# Side-chain changes in a nanobody against a glyoxalase-like protein

A phenylalanine on a helix of the target is the only aromatic residue in an otherwise largely polar site, formed by that helix and nearby loops. The target is a glyoxalase-like domain-containing protein from Ktedonobacteria, possibly a single domain of it, and the binder is a 112-residue nanobody. All structures and outcomes here were computed from predicted interfaces, and none was measured.

Target sequence: MAQLLQITFDSANPQKLALFWAEVLGYHLQPPPHGFVSWEEWHQKEGHAQNAYDFAAIIDPKGLDSRIFFQRVPEPKAAKNRVHLDVNVSRRISEQPEEVKQNFVASEAERLKELGAREINRYNENGDYWITLADPEGNEFCIQ

Starting nanobody: EVQLVESGGGLVQAGGSLRLSCVASGITGPLNFMAWYRQPPGNERDWVATILGDLLFYADSVKGRFTVSRDNAKNTLYLQMNSLEPEDTATYYCWDSDSNIWGQGTLVTVSS

A model of the two together, with the target as the first chain:
Amino acid sequence: MAQLLQITFDSANPQKLALFWAEVLGYHLQPPPHGFVSWEEWHQKEGHAQNAYDFAAIIDPKGLDSRIFFQRVPEPKAAKNRVHLDVNVSRRISEQPEEVKQNFVASEAERLKELGAREINRYNENGDYWITLADPEGNEFCIQ
Amino acid sequence: EVQLVESGGGLVQAGGSLRLSCVASGITGPLNFMAWYRQPPGNERDWVATILGDLLFYADSVKGRFTVSRDNAKNTLYLQMNSLEPEDTATYYCWDSDSNIWGQGTLVTVSS
């Protein structure tokens, strides 16, 4: 049967980038293990509080999709992505007319830009509409 | 838990007017993205109007006759229907995008 896929971002700031992508996807930060009130408490009990910020994860609150993981790396992004994520933000409104869907995608782009995204371009051709953005660390993705 | 309850349907003569209401409960925040649909007897459900933030959209068949609006203080979406025609006869449904919840519908019958 099909294998499961988990996405991992290499990041200069895993916590900040994870919060941005939680807003893109409607996910939230993975809570600490049961019995702990914070990740800082968990790491202190496991012996290494300084490692608490080297990683972050976000999860689907409905439990339907795989979590997304973020790990700290020292190298900055230097080139265009060779893998490009496409996020279908209009999935639940597919029965709306194209004009409504396009306006919603545009409003989501504005919201994400207020959260640190940068707009690269827009594509509107033959019933296809999407907006290409860069996340706060320059990773390119599309919303549609 | 989101619930939507439509009201205001009934029998009206062609050329008449009705105002439909959709009361929402369980929504936290303003009514940002909602729509009206209708299902004529024996036919598929058709889109009628959408409110998205401050933007209003209408199907061609109702432009100039129908107006969608909201009252956030009452958590209510409205559909003002003027110059009604027999072809407007349908059960009208309210839909909320964020919850993907539908109301039970309210029947509008337009007689000639």

Residues are numbered sequentially along each chain, not by an antibody scheme. At the start, the nanobody's CDR1 and CDR2 covered the target helix around Val100, Asn103 and Phe104, while its framework and CDR3 met the preceding loop, which includes Ile93 and Gln96. Each trial changed the best nanobody so far, called the template, and was compared with it.

## 1. Phe33Leu/Leu55Glu/Phe57Lys

Phe33Leu/Leu55Glu/Phe57Lys came out far behind in the prediction. In the template, Phe33 of CDR1 packed against the target's Ile93, Gln96, Val100 and Phe104. In CDR2, Leu55 touched target Asn103, and Phe57 covered Glu99, Val100 and Asn103. The variant could not be placed reliably on the target. Losing aromatic rings and adding charges probably disrupted this packing, although the effects could not be separated.

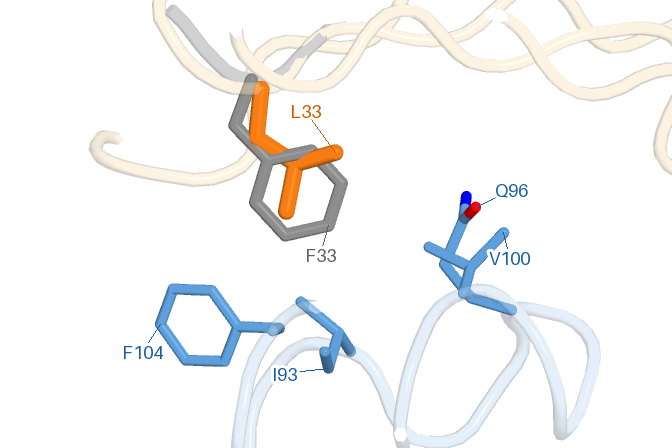
Phe33Leu laid onto the template's pose near target Ile93, Gln96, Val100 and Phe104, with the old side chain gray, the new one orange and target residues blue. The close-ups each come from a single predicted structure, whose polar contacts are dashed; the description keeps to bonds found in a majority of the models.

## 2. Phe57Tyr

Phe57Tyr alone ranked far lower. The change added only a hydroxyl to the ring lying over target Glu99, Val100 and Asn103, yet no dependable binding pose remained. The site may lack room for that group, or a partner to repay the cost of stripping away its water.

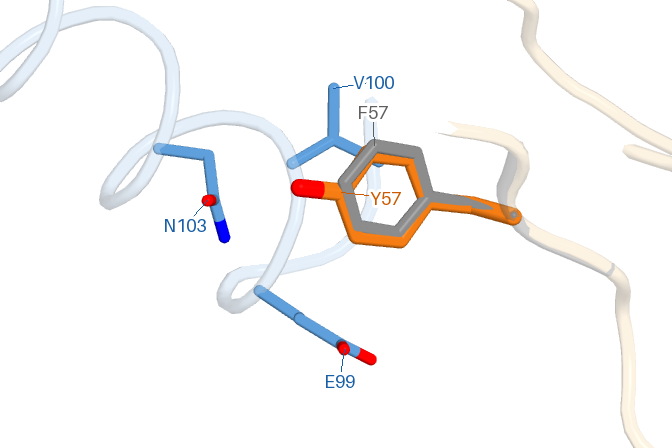
Phe57Tyr laid onto the template's pose beside target Glu99, Val100 and Asn103.

## 3. Leu52Ser/Ser97Asp

With Leu52Ser/Ser97Asp, the design ranked lower. Leu52 of CDR2 had rested on target Asn103 and Phe104, whereas Ser97 of CDR3 only grazed target Ile93. The variant's position was uncertain. Serine offers little surface to an aromatic ring, and aspartate is a poor neighbor for isoleucine, so either change could have contributed.

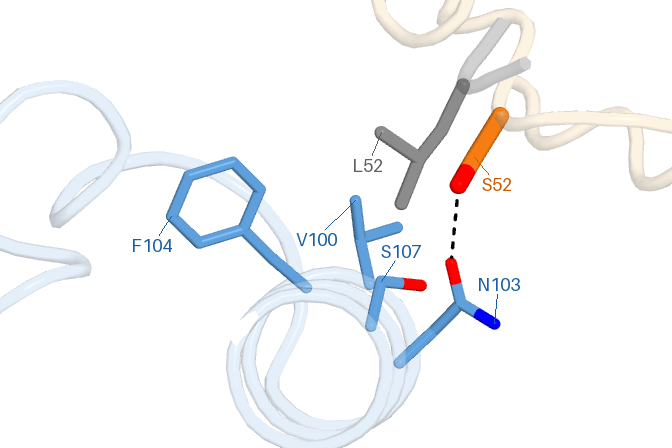
Leu52Ser with target Val100, Asn103, Phe104 and Ser107.

## 4. Phe57Trp/Trp95Glu

Phe57Trp/Trp95Glu fell far behind the template in the prediction. It enlarged the ring facing target Val100 and replaced the CDR3 tryptophan, which had packed on target Ile93 and Gln96, with an acid. No convincing complex emerged. Crowding at nanobody position 57 and lost nonpolar surface at 95 were both plausible causes.

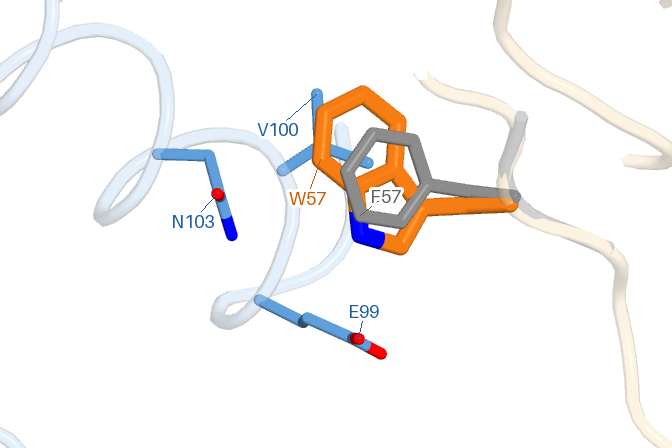
Phe57Trp laid onto the template's pose near target Glu99, Val100 and Asn103.

## 5. Phe33Arg/Asp98Val

The Phe33Arg/Asp98Val variant ranked lower. Arginine brought a charge to the position that had faced target Ile93, Val100 and Phe104, and valine replaced a CDR3 aspartate that just brushed target Arg92. The prediction did not settle on a pose. Because the ring had made much more contact than the aspartate, its loss was the likelier cause, though this was not tested alone.

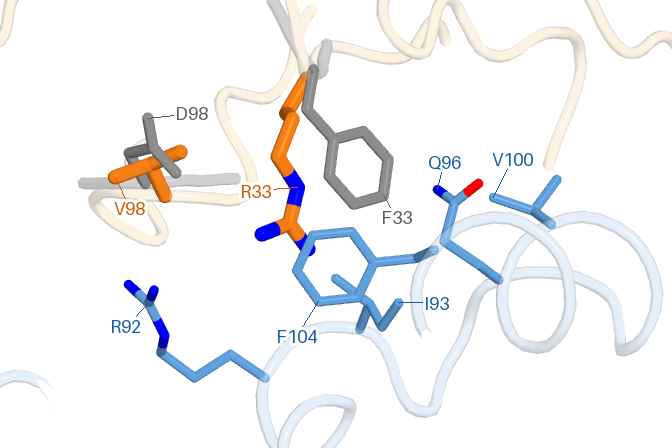
Phe33Arg/Asp98Val laid onto the template's pose among target Arg92, Ile93, Gln96, Val100 and Phe104.

## 6. Leu52Val

Leu52Val ranked far lower on its own. Leucine had reached target Asn103 and Phe104, but with valine the nanobody had no well-defined placement. Valine is also nonpolar, though shorter and branched nearer the backbone, which suggested that shape mattered here as well as hydrophobicity.

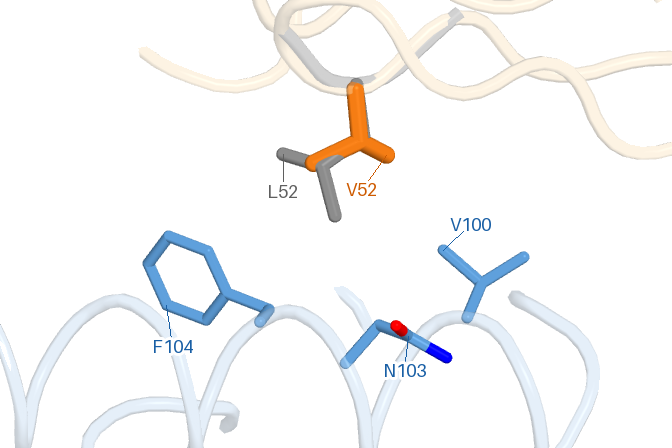
Leu52Val laid onto the template's pose beside target Val100, Asn103 and Phe104.

## 7. Gly29Ser

Gly29Ser came out ahead in the prediction. Neither residue at this CDR1 position touched the target consistently, so direct contacts did not explain the gain. Serine restricts the backbone more than glycine and may have influenced the loop's shape. The variant became the template.

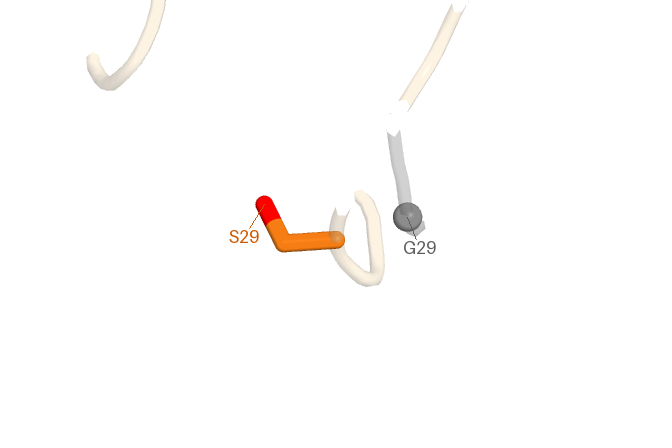
Gly29Ser, with no target residue close enough to be drawn.

## 8. Gly53Lys/Ser97Phe

Gly53Lys/Ser97Phe ranked higher. In CDR2, where glycine had made no steady contact, Lys53 formed a hydrogen bond to target Ser107. In CDR3, position 97 kept the backbone hydrogen bond to target Arg92 seen in the current template, and its new ring packed on Arg92, Ile93 and Phe104. A phenyl ring suits these nonpolar side chains and the aliphatic stem of arginine, but the credit could not be divided between the changes.

Elsewhere, nanobody Tyr37 gained a hydrogen bond to target Glu95, while nanobody Arg45 lost its salt bridge to it. Packing on target Gln96 passed from the nanobody's Phe33 and Thr50 to its Trp47. Both changes were carried forward.

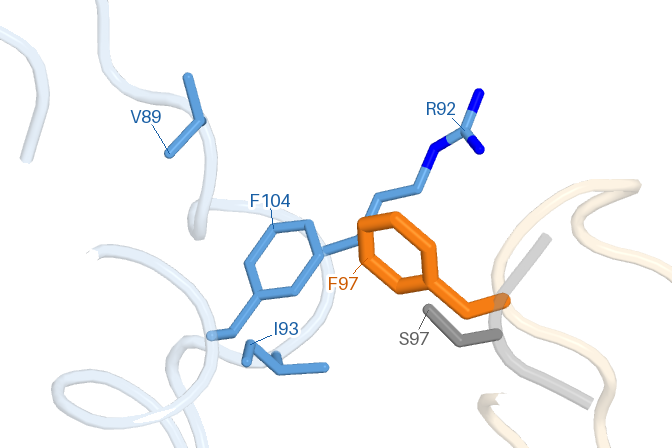
Ser97Phe with target Val89, Arg92, Ile93 and Phe104.

## 9. Leu52Gln/Leu55Tyr/Phe57Met

The prediction put Leu52Gln/Leu55Tyr/Phe57Met far behind. The original CDR2 side chains had together covered target Glu99, Val100, Asn103 and Phe104, and their replacements gave no trustworthy pose. A polar amide, a bulkier ring and a flexible chain probably failed to reproduce the surface that had fitted the helix.

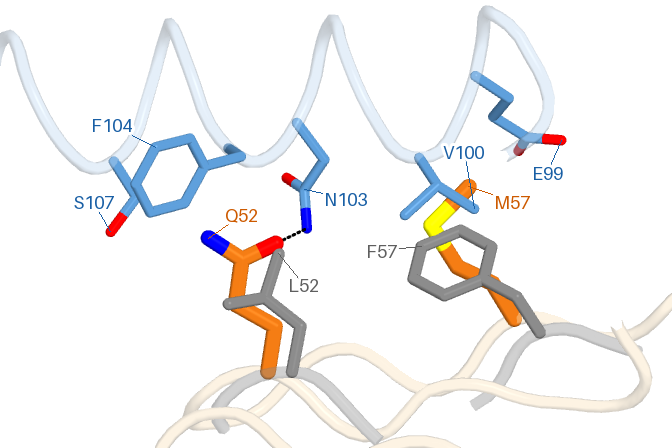
Leu52Gln and Phe57Met with target Glu99, Val100, Asn103, Phe104 and Ser107.

## 10. Thr50Arg/Phe97Leu

Thr50Arg/Phe97Leu ranked far below the template. Thr50 of CDR2 had hydrogen-bonded to target Gln96, and Phe97 had lain against target Arg92, Ile93 and Phe104. The variant's docking was unresolved. Arginine may have been too long for the threonine's place, and leucine may have covered less of the target than the ring did.

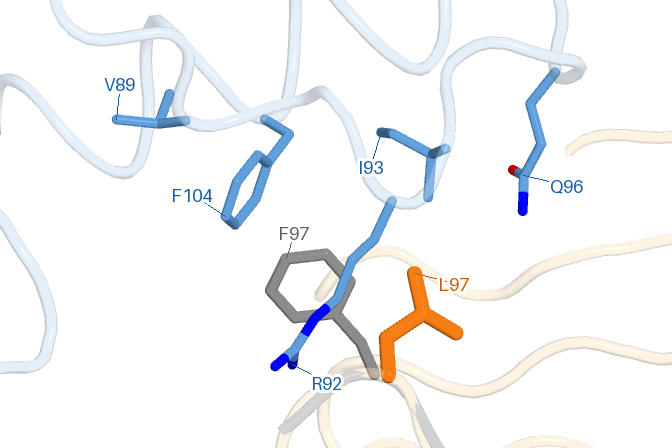
Phe97Leu laid onto the template's pose near target Val89, Arg92, Ile93, Gln96 and Phe104.

## 11. Thr50Glu

Thr50Glu by itself came out far behind in the prediction. In place of threonine's hydrogen bond to target Gln96, no reliable interface could be identified. Glutamate can accept hydrogen bonds, but its length and charge probably suited this spot near target Val100 poorly.

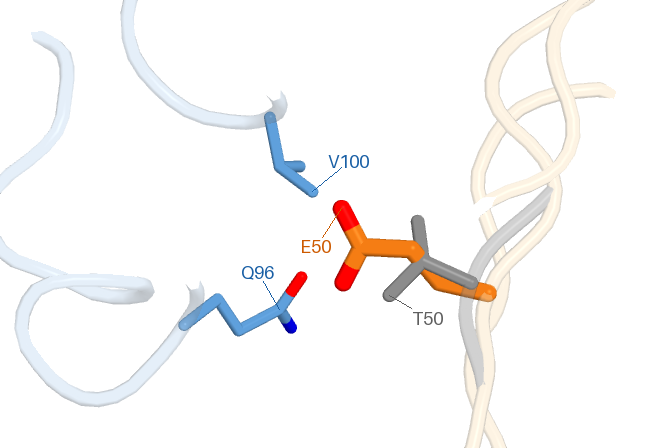
Thr50Glu laid onto the template's pose beside target Gln96 and Val100.

## 12. Thr50Ser/Leu52Glu/Lys53Arg

Thr50Ser/Leu52Glu/Lys53Arg ranked far lower. The template residues had hydrogen-bonded to target Gln96, packed on Asn103 and Phe104, and hydrogen-bonded to Ser107, respectively. The variant could not be positioned with confidence. Serine kept a hydroxyl and arginine a positive charge, making the acid beside target Phe104 the most obvious suspect, although it was not isolated.

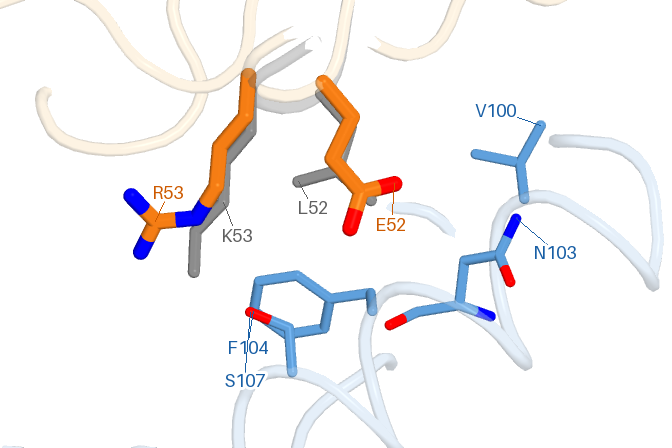
Leu52Glu and Lys53Arg with target Val100, Asn103, Phe104 and Ser107.

## 13. Phe57Pro/Asp98Ile

For Phe57Pro/Asp98Ile, the ranking was far lower. Proline removed the ring covering target Glu99, Val100 and Asn103, and isoleucine replaced the aspartate at the edge of target Arg92. No clear binding arrangement resulted. Besides losing packing surface, proline lacks a backbone NH and could have distorted CDR2.

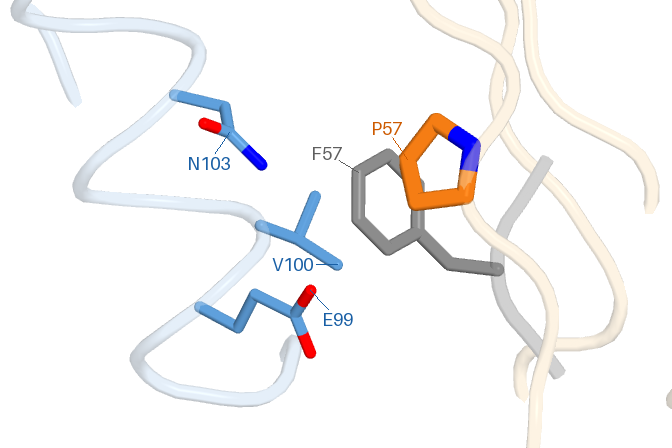
Phe57Pro with target Glu99, Val100 and Asn103.

## 14. Leu55Arg/Phe97Ile

Leu55Arg/Phe97Ile finished far behind in the prediction. It put a charge where leucine had touched target Asn103, and a smaller, branched residue where the ring had met target Arg92, Ile93 and Phe104. The pose was indeterminate. As in trial 10, an aliphatic residue may have been a poor substitute for nanobody Phe97, but each trial included another change.

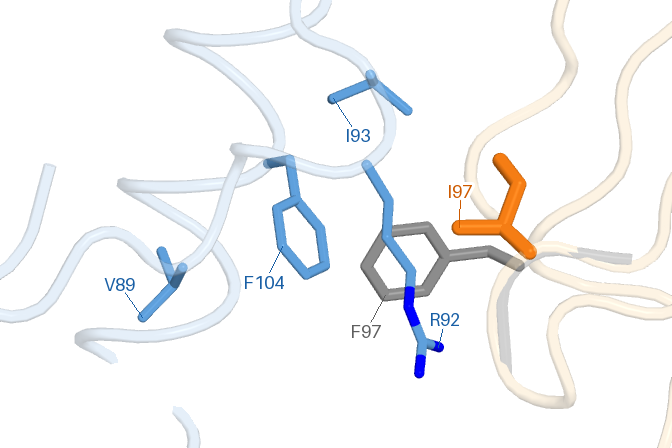
Phe97Ile laid onto the template's pose near target Val89, Arg92, Ile93 and Phe104.

## 15. Thr50Ile/Lys53Arg/Leu55His

Thr50Ile/Lys53Arg/Leu55His ranked lower, and the nanobody shifted on the target. Ile50 packed on target Gln96 but, lacking a hydroxyl, could not keep the hydrogen bond. Arg53 exchanged lysine's bond to target Ser107 for packing on Glu108 and Arg111, forming a salt bridge with the first while approaching the like charge of the second. His55 touched target Ser107 instead of Asn103.

Nanobody Phe33 moved from target Ile93 to Arg92, and nanobody Tyr37 lost hold of target Glu95. The nanobody's Leu52 reached target Ile93, and its Asp98 paired with target Arg92. The new salt bridges apparently did not make up for the lost hydrogen bonds and possible repulsion.

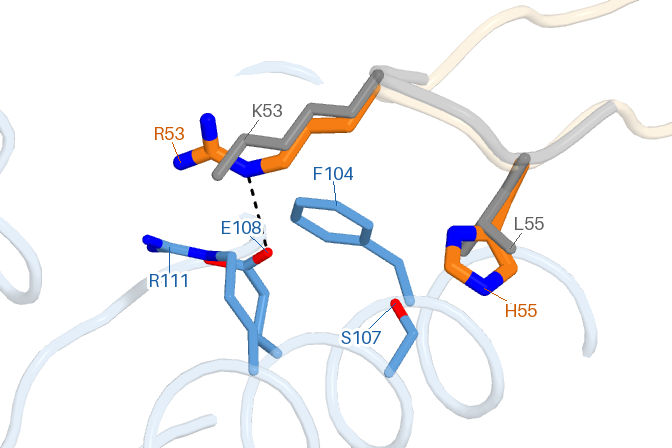
Lys53Arg and Leu55His near target Phe104, Ser107, Glu108 and Arg111, with the old binder laid onto the new pose.

## 16. Pro30Gly/Asp98Tyr/Asn100Leu

Pro30Gly/Asp98Tyr/Asn100Leu came out ahead in the prediction. Position 30 of CDR1 made no steady contact before or after. In CDR3, Leu100 packed on target Arg92 as asparagine had. Whereas Asp98 had only skimmed that arginine, Tyr98 packed on target Phe104 and Glu108 and hydrogen-bonded to the latter. A ring with a polar tip suits this pair, making tyrosine a plausible but unisolated source of the gain.

Nanobody Phe33 traded target Ile93 for Ser107, Lys53 lost its bond to that serine, and Phe97 stopped packing on target Arg92. All three changes were kept.

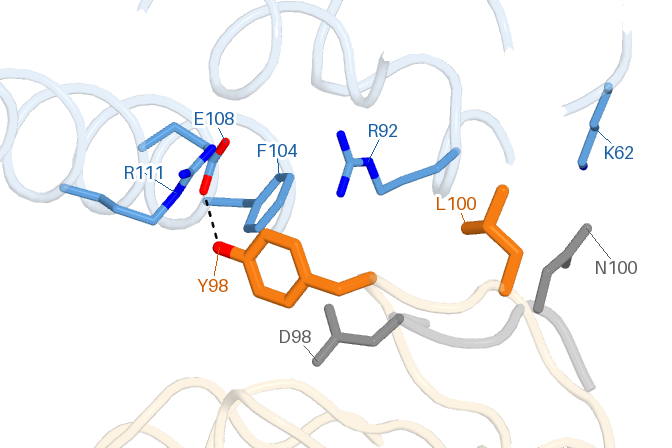
Asp98Tyr and Asn100Leu with target Lys62, Arg92, Phe104, Glu108 and Arg111.

## The final design and the target's preferences

The best design was that of trial 16, carrying Gly29Ser/Pro30Gly/Gly53Lys/Ser97Phe/Asp98Tyr/Asn100Leu. It ranked far above the start, and its interface was predicted with confidence.

Final nanobody: EVQLVESGGGLVQAGGSLRLSCVASGITSGLNFMAWYRQPPGNERDWVATILKDLLFYADSVKGRFTVSRDNAKNTLYLQMNSLEPEDTATYYCWDFYSLIWGQGTLVTVSS

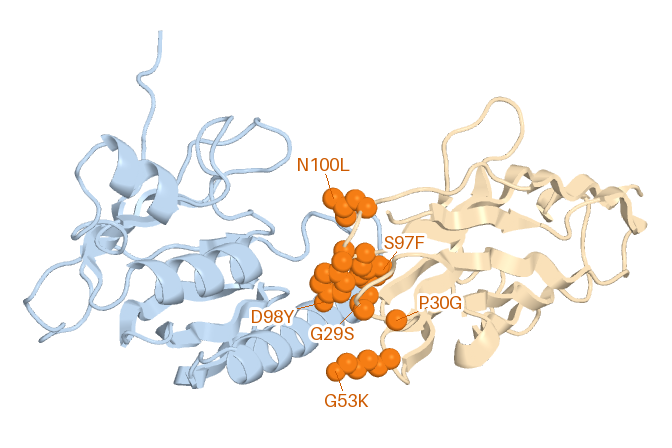
The final complex, with the target pale blue, the binder pale orange and side chains that differ from the start shown as orange spheres.

The predictions favor surrounding target Phe104 with nonpolar and aromatic side chains, here the nanobody's Phe33, Leu52, Phe97 and Tyr98, with the tyrosine hydroxyl reaching target Glu108. Along the helix, target Glu99, Val100 and Asn103 are best covered by a plain phenyl ring at nanobody position 57, with Leu55 beside it. Even the conservative changes Phe57Tyr and Leu52Val ranked far lower alone.

On the target loop, the predictions favor hydrogen bonds to Gln96 from nanobody Thr50, Tyr37 and Trp47, with Tyr37 also reaching target Glu95. Target Arg92 and Ile93 suit large nonpolar neighbors, supplied by nanobody Trp95, Phe97 and Leu100, along with a backbone hydrogen bond to the arginine.

They disfavor glutamate at nanobody position 50 and, on the weaker evidence of combined changes, charges at 33, 52, 55, 57 and 95 or aliphatic replacements for Phe97. The predicted gains came with the established packing residues left in place and changes made where the nanobody had little contact with the target.